The target is a glutaredoxin family protein from Lentisphaerota: MLHVYGMKECPHCRNAIKWLDDHKVPYVYLEVADQPEPIVKKLIEVNGGTDWVVPTFEFIGKWIPGEVFDPVKFEERLILIGAYTNRR

The starting binder is an antibody Fv, made of heavy and light variable domains: VH: DVKLVESGGGLVKPGGSLKLSCAASGFKVYRFRFSWVRQTPEKRLEWVAIIRYDEDDRYYSDSVKGRFTISRDNAKNTLYLQMSSLKSEDTAMYYCTRNFNFGRPSNSFYYWGQGTSVTVSS VL: DIQMTQSPASLSASVGETVTITCRASGNIKNGPAWYQQKQGKSPQLLVYNAYFLADGVPSRFSGSGSGTQYSLKINSLQPEDFGSYYCQHADIYSATFGGGTKLEIK

Computed backbone of the complex, before any changes:
């Protein structure tokens, strides 16, 4: 199941969640402030080693680092990590 | 709700010391970067110091380097600014702020406390 | 360090007018500036981050623009609650620099 690491204040997080809901992609939302230290360190590592960025996504050990929400790029990246299939 | 409350300001003579506190609620301070930002009587905003989510990563403006120390107590969920060798130009309203990283790395300040006033005067 | 030169220092305008505040950086800014509003007697509040994005709860009459070294905050259809001071801010991961501020007074 896709893990969404986010913050409730983050518009890019809310936009990604709306996209996932609209496309019926199952996910677990995880507030970064509530995560254990090893997860926060992993989020920092995935985002270049300096700081964590939201939203950050994980699916079966594959990561999408944080960036500004773009629905076209988001879809492409979800397909690449195997979290979404655009075949109906 | 996220809240930051500063305290510990006051009147102090040049050369003196003062320790400011910033009590945080609604989140755990360990996960975030924090800054102290001050506003002078002339209404200029000046960044003072930042502490990253790990306690070893601290940075200071040149105007306070060697005189001020930023710190964090995760158990008390509180940030501190220890000020020493105070000068008249340190007179300001001191704000505690939390950084954010929406979509990109940033050192911008989403949450601000209400401030605590420091006056350095003979 | 990047210096932020903000203009004008003060500005008077009427309710309903459109105003623009500018900020010039001494060097290129990769992630764009933030903009803050400070009402009298209150702490600063974030309006815009990364040059263009509105913080939560900020009315759409506010907008940021610019690139490179020149950036602007625009307020369309000025409302009485918009008067106060405005600051731009550049940041990298280790430091921050503020513009000198703009005091916006309503006629």
């Amino acid at each position: 199941m896709l893990h969404v690491y986010g913050m409730k204040e983050c518009p890019h997080c809310r936009n990604a969640i709306k996209w996932l809901d609209d496309h019926k992609v199952p996910y677990v939302y995880l507030e970064v402030a509530d995560q254990p230290e090893p997860i926060v360190k992993k989020l920092i590592e995935v985002n270049g080693g300096t700081d964590w960025v939201v939203p950050t996504f994980e699916f079966i050990g594959k990561w999408i680092p944080g960036e500004v929400f773009d629905p076209v790029k988001f879809e492409e990246r979800l397909i690449l990590i195997g979290a979404y299939t655009n075949r109906r | 709700d996220v809240k930051l409350v500063e305290s510990g300001g006051g009147l102090v003579k040049p050369g003196g010391s003062l320790k400011l506190s910033c009590a945080a609620s609604g989140f755990k301070v360990y996960r975030f970067r924090f800054s102290w930002v001050r506003q002078t009587p002339e209404k200029r905003l000046e960044w003072v110091a930042i502490i990253r989510y790990d306690e070893d990563d601290r940075y200071y403006s040149d105007s306070v380097k060697g005189r001020f120390t930023i710190s964090r107590d995760n158990a008390k969920n509180t940030l501190y600014l220890q000020m020493s060798s105070l000068k008249s130009e340190d007179t300001a309203m001191y704000y505690c702020t939390r950084n954010f990283n929406f979509g990109r790395p940033s050192n911008s300040f989403y949450y601000w406390g209400q401030g605590t006033s420091v006056t350095v005067s003979s | 360090d990047i210096q932020m030169t903000q203009s004008p220092a003060s500005l008077s305008a009427s309710v309903g007018e459109t105003v623009t505040i500018t900020c010039r950086a001494s060097g290129n800014i990769k992630n764009g500036p933030a903009w803050y509003q400070q009402k009298q007697g209150k702490s600063p509040q974030l309006l815009v981050y990364n040059a263009y994005f509105l913080a939560d709860g900020v009315p759409s009459r506010f907008s940021g623009s610019g690139s490179g070294t020149q950036y602007s905050l625009k307020i369309n259809s000025l409302q009485p609650e918009d008067f106060g001071s405005y600051y731009c801010q550049h940041a990298d991961i280790y430091s921050a620099t503020f513009g000198g501020g703009t005091k916006l007074e309503i006629k």

Heavy and light chain residues carry the prefixes H: and L:, target residues carry none, and numbering is sequential along each chain. All structures and binding outcomes here are computed predictions, not laboratory measurements.

The site combines target loops with neighbouring helices. CDR-H1 lies against Ala33, Glu37, Val40 and Trp52, and its H:Arg33 forms a salt bridge with Asp51. CDR-H2 meets Ile44 and Thr50, while CDR-H3 covers Met7, Glu9 and Cys10 and hydrogen-bonds to Val54, backbone to backbone. CDR-L2 reaches His12, Arg14 and Val68. Each candidate is made from the running best, initially the starting binder, and compared with it.

The substitution H:p.Tyr30Ser is expected to strengthen the complex. In CDR-H1, the tyrosine only rests against Glu37, whereas serine both touches that residue and hydrogen-bonds to it. A hydroxyl on a short side chain may be better placed to meet the carboxylate. Nearby, H:Tyr53 gains hydrogen bonds to Asp51 and Trp52, which may also contribute. This candidate becomes the running best.

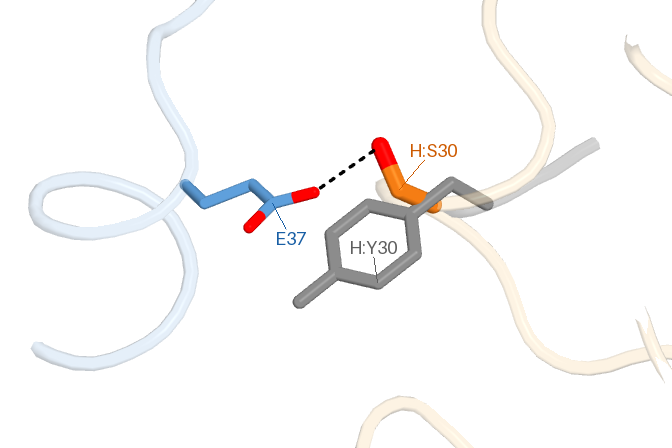
H:p.Tyr30Ser beside Glu37, with the old side chain in gray, the new one in orange and the target in blue. Throughout, dashed lines are the polar contacts of just the one model drawn; the text follows the consensus of the predictions, so the two can differ.

With L:p.Ile93Pro, predicted affinity stays about level with the running best. Isoleucine and proline both offer Thr50 a nonpolar surface from this CDR-L3 position, which may be all that is needed there. Elsewhere, H:Arg52 gains a salt bridge to Asp51, while the losses include the hydrogen bond from H:Asn101 to Asp51. The substitution is not kept.

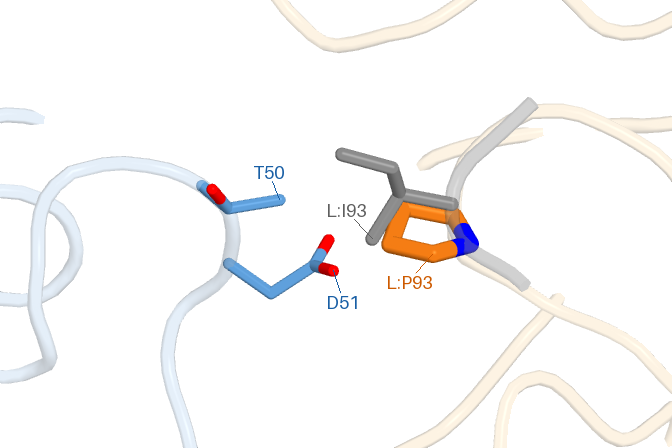
L:p.Ile93Pro with target residues Thr50 and Asp51.

The modelled outcome for H:p.Arg104Pro, against the running best, is a loss. Arginine in this part of CDR-H3 lies against Val68, and proline touches Glu67 instead. Proline restricts the backbone and removes both an amide hydrogen and a positive charge near an acidic residue, any of which could be unfavorable. H:Tyr53 also loses contact with Asp51. The arginine stays.

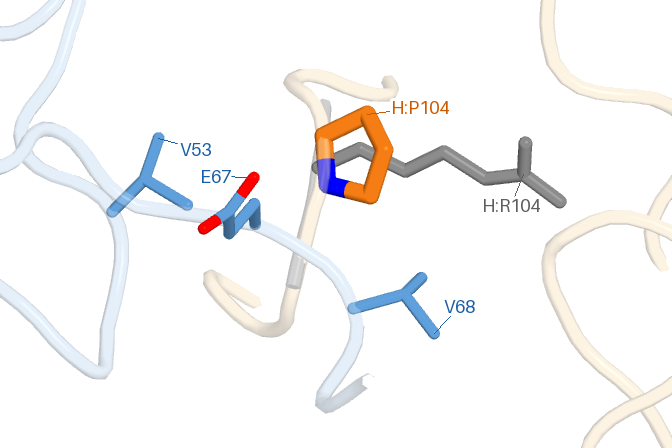
H:p.Arg104Pro with target residues Val53, Glu67 and Val68.

The substitution H:p.Glu55Gly neither helps nor hurts predicted binding appreciably. Neither residue makes a lasting contact with the target from this CDR-H2 position, which probably explains why removing the side chain matters little, despite some shifts in other contacts. The running best is unchanged.

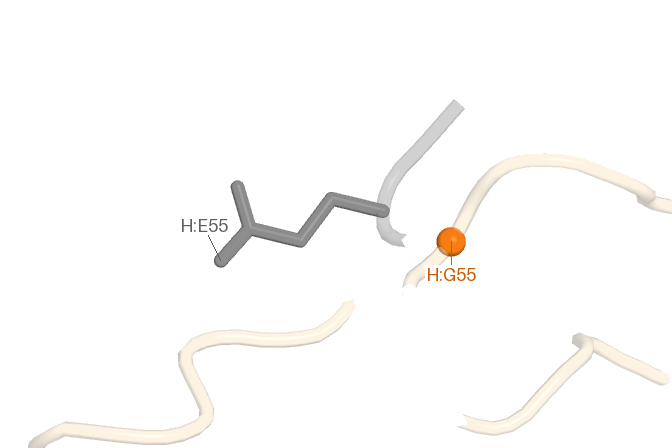
H:p.Glu55Gly, with no target residue near enough to be drawn.

H:p.Tyr110Leu is expected to leave the strength of the complex about the same. Leucine sits against Glu9 as the CDR-H3 tyrosine does, suggesting that this contact needs neither the ring nor its hydroxyl. The salt bridge from H:Arg98 to Glu9 disappears without an evident penalty. The tyrosine is retained.

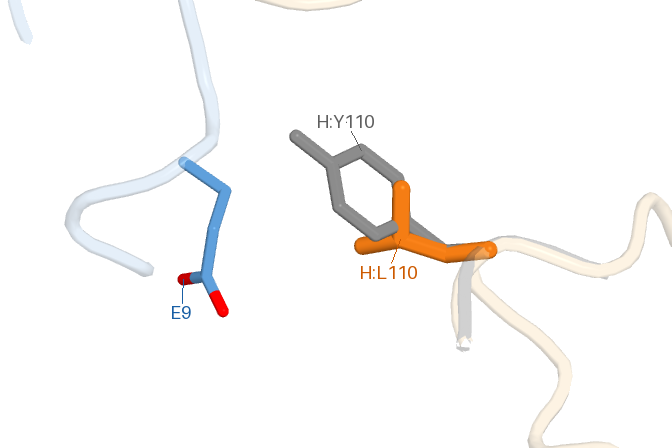
H:p.Tyr110Leu beside target residue Glu9.

For H:p.Phe34Met, computed affinity remains close to that of the running best. Although the position belongs to CDR-H1, neither side chain engages the target consistently. Exchanging one large hydrophobic residue for another appears tolerable here, but the candidate is not carried forward.

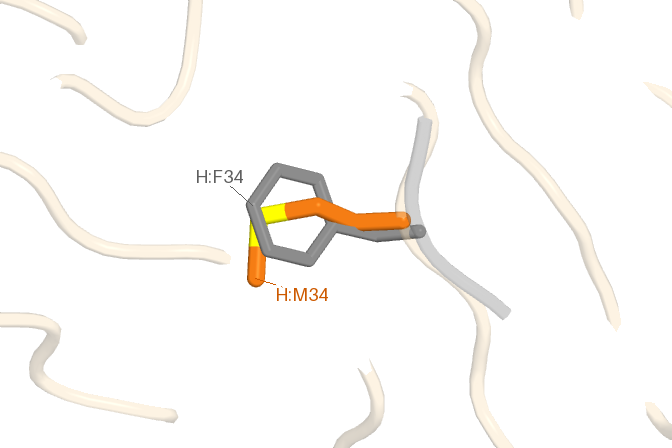
H:p.Phe34Met, with no target residue close enough to appear.

The predicted result of L:p.Tyr49Gln is a loss of binding strength. This framework tyrosine only grazes Pro11 and His12. Glutamine settles against Pro11, and L:Asn50 gains a hydrogen bond to His12, so the local contacts do not explain the result. Across the interface, however, H:Arg31 loses contact with Ala33 and Pro36, and H:Arg52 loses its hydrogen bond to the Thr50 backbone, hinting that the Fv sits differently. The tyrosine stays.

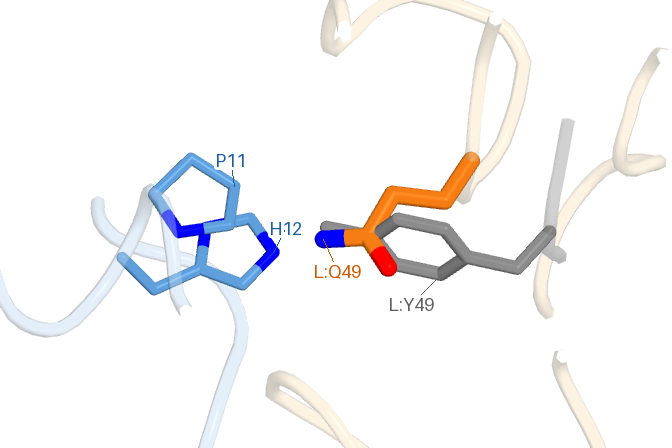
L:p.Tyr49Gln with target residues Pro11 and His12.

On evaluation, H:p.Asn101Asp hurts predicted binding. This CDR-H3 asparagine hydrogen-bonds to Asp51 and to the backbone of Trp52. Aspartate keeps the contact with Val53 and the backbone bond to Val54, but loses the side-chain hydrogen bonds and brings a negative charge close to Asp51. Because the two residues are nearly the same shape, repulsion and the missing amide donor are the likely causes. The candidate is set aside.

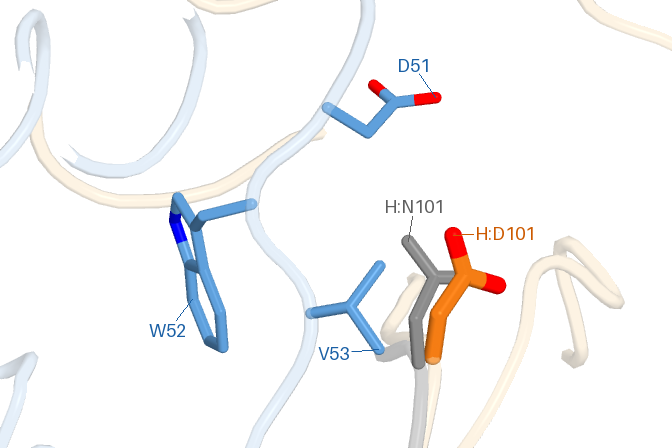
H:p.Asn101Asp with target residues Asp51, Trp52 and Val53.

H:p.Arg31His is expected to make the complex stronger. Histidine preserves this CDR-H1 position's contacts with Ala33 and Val40, its hydrogen bond to the Gln35 backbone, and the bond from its own backbone to Trp52. It trades packing against Pro36 for Gln35 and gives up a salt bridge to Glu37, while H:Arg52 gains one to Asp51. A compact ring may fit this surface better than a long, flexible chain, even at the cost of a charge pair. This candidate becomes the running best.

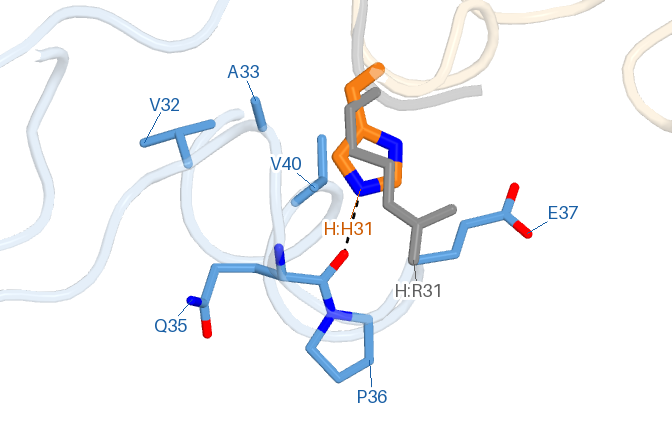
H:p.Arg31His among target residues including Ala33, Gln35, Pro36, Glu37 and Val40.

With L:p.Asp56Arg, predicted affinity improves over the running best. The CDR-L2 aspartate forms a salt bridge with Arg14. Arginine instead lies along Lys8 and Glu9 and hydrogen-bonds to the Lys8 backbone. Reaching this loop apparently outweighs both the broken salt bridge and the like charge now close to Arg14. The substitution is carried forward with H:Ser30 and H:His31.

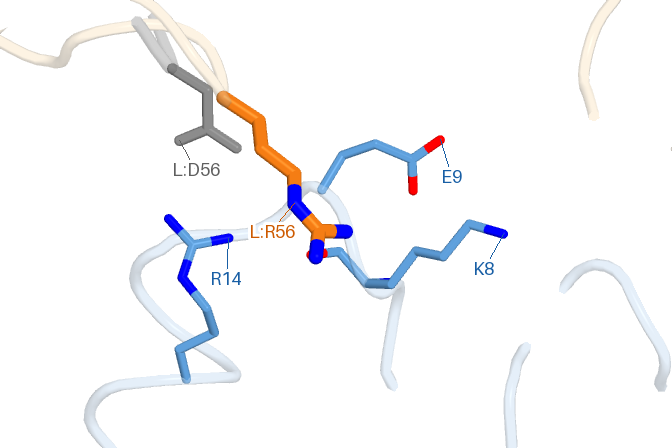
L:p.Asp56Arg with target residues Lys8, Glu9 and Arg14.

For H:p.Arg52Tyr, the computed outcome relative to the running best is a loss. From CDR-H2, arginine hydrogen-bonds to the Thr50 backbone and pairs with the charge of Asp51, whereas tyrosine merely leans on Thr50. Other residues gain hydrogen bonds, but these seem not to make up for a positive charge beside the acidic loop. The arginine is kept.

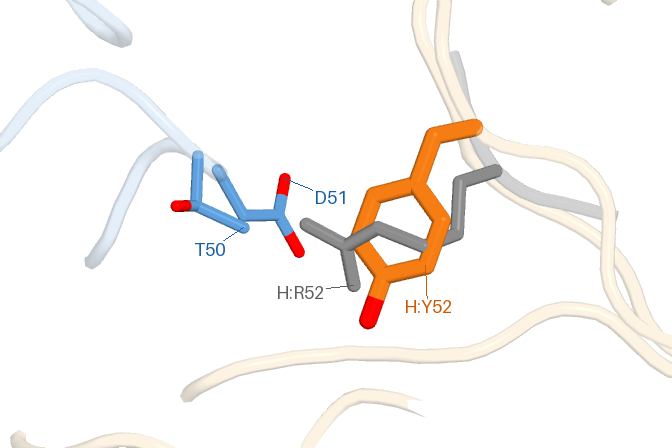
H:p.Arg52Tyr with target residues Thr50 and Asp51.

The substitution H:p.Phe32Val hurts modelled binding severely. The CDR-H1 phenylalanine spans a hydrophobic patch formed by Met7, Ala33 and Trp52, of which valine reaches only Trp52. H:Phe100 picks up contact with Met7, but H:His31 leaves Ala33, and H:Arg52 and H:Arg98 lose their salt bridges. The large ring probably both fills the patch and helps seat its neighbours. The running best stands.

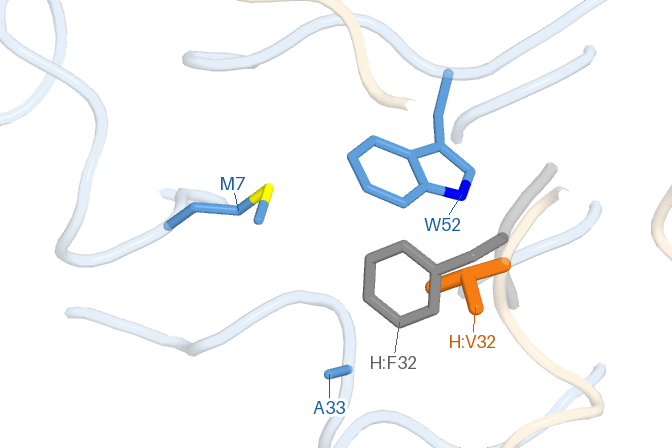
H:p.Phe32Val with target residues Met7, Ala33 and Trp52.

H:p.Tyr111Arg is expected to weaken the complex. This CDR-H3 tyrosine both packs against Glu9 and hydrogen-bonds to it, and arginine replaces those interactions with a salt bridge. With H:Arg98 and L:Arg56 already at Glu9, more positive charge may be worth less than the fit of the ring. The candidate is not adopted.

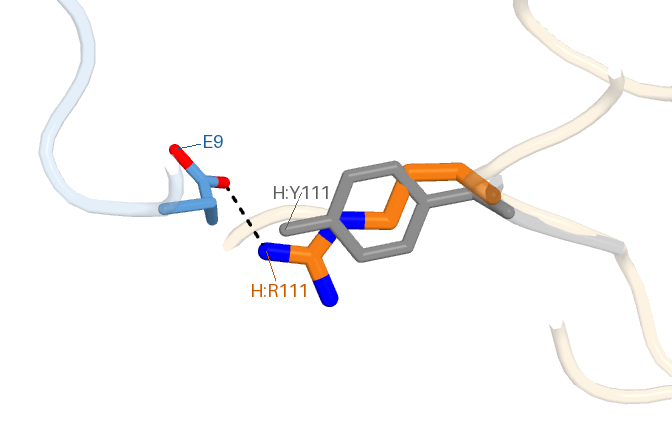
H:p.Tyr111Arg beside target residue Glu9.

With H:p.His31Arg, predicted affinity falls far below that of the running best. The restored arginine recovers its Pro36 contact and its salt bridge to Glu37, but H:Arg52 loses its bridge to Asp51, and H:Asn101 no longer packs against Trp52. The exchange thus favors histidine in both directions, perhaps through its effect on the Asp51 loop. The contacts do not clearly explain why the difference is larger now that L:Arg56 is present. Histidine stays.

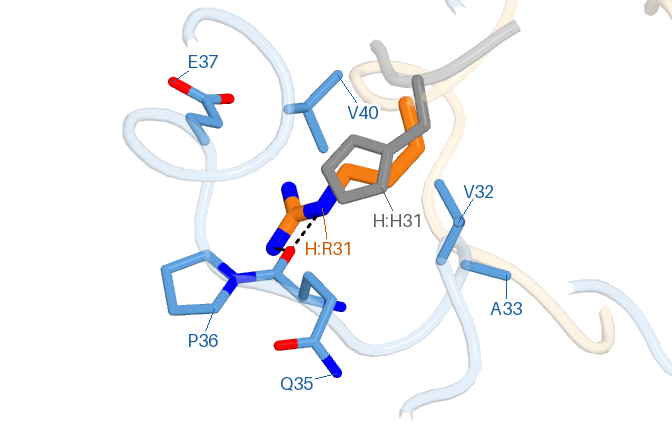
H:p.His31Arg among target residues including Ala33, Gln35, Pro36, Glu37 and Val40.

The predicted outcome for H:p.Arg33His is a large loss against the running best. Histidine touches Asp51 and hydrogen-bonds to it, but the salt bridge made by the CDR-H1 arginine is gone. Histidine is shorter and mostly uncharged at neutral pH, so the result suggests that this position needs a full positive charge with enough reach. The substitution is discarded.

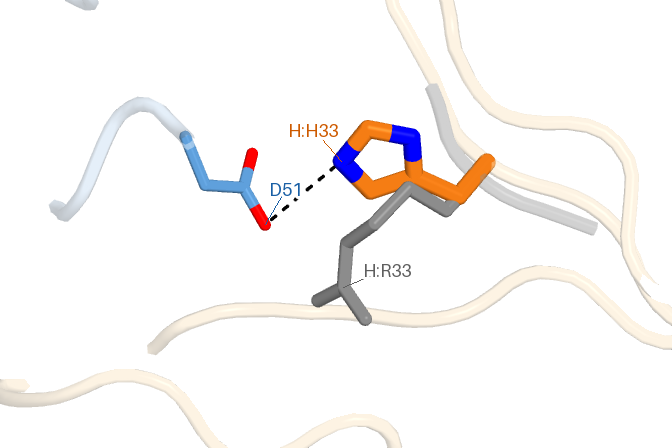
H:p.Arg33His beside target residue Asp51.

The best design overall combines H:p.Tyr30Ser, H:p.Arg31His and L:p.Asp56Arg. It is predicted to bind far better than the starting binder, and its interface is modelled with confidence.

Its sequence is: VH: DVKLVESGGGLVKPGGSLKLSCAASGFKVSHFRFSWVRQTPEKRLEWVAIIRYDEDDRYYSDSVKGRFTISRDNAKNTLYLQMSSLKSEDTAMYYCTRNFNFGRPSNSFYYWGQGTSVTVSS VL: DIQMTQSPASLSASVGETVTITCRASGNIKNGPAWYQQKQGKSPQLLVYNAYFLARGVPSRFSGSGSGTQYSLKINSLQPEDFGSYYCQHADIYSATFGGGTKLEIK

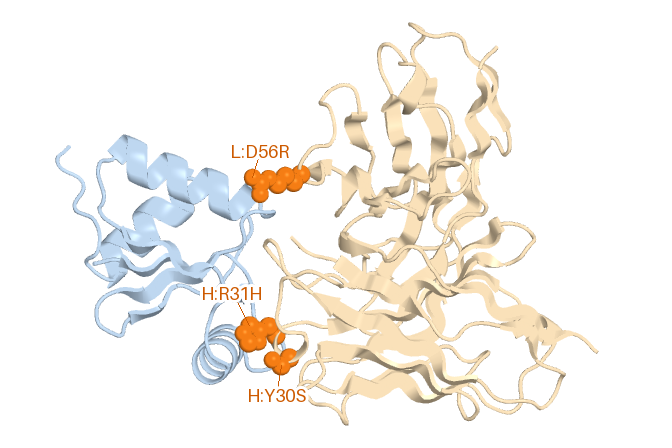
The whole final complex, with the target in pale blue, the binder in pale orange and the side chains that differ from the start as orange spheres.

Against this target, the predictions favor a binder that meets Asp51 with positive charge and covers the hydrophobic patch around Trp52. The strongest preferences are for arginine at H:33, a large aromatic ring at H:32 and histidine over arginine at H:31. H:Arg52 and the neutral amide of H:Asn101 support the same target loop. Around this core, the predictions favor a small hydroxyl at H:30 for Glu37, tyrosine at H:111 for Glu9, and a long hydrogen-bond donor at L:56 for the Lys8 backbone. Positions H:34, H:55, H:110 and L:93 tolerate the replacements tried, without benefit.

The changes to avoid, by the same predictions, are placing an acid beside Asp51, removing the arginines that pair with it, shrinking H:Phe32, putting proline at H:104 and replacing the framework L:Tyr49 with glutamine. Nor is every salt bridge an advantage: at H:31, H:111 and L:56, the favored residue is one that packs against the target and hydrogen-bonds to it, even though the alternative forms a charge pair.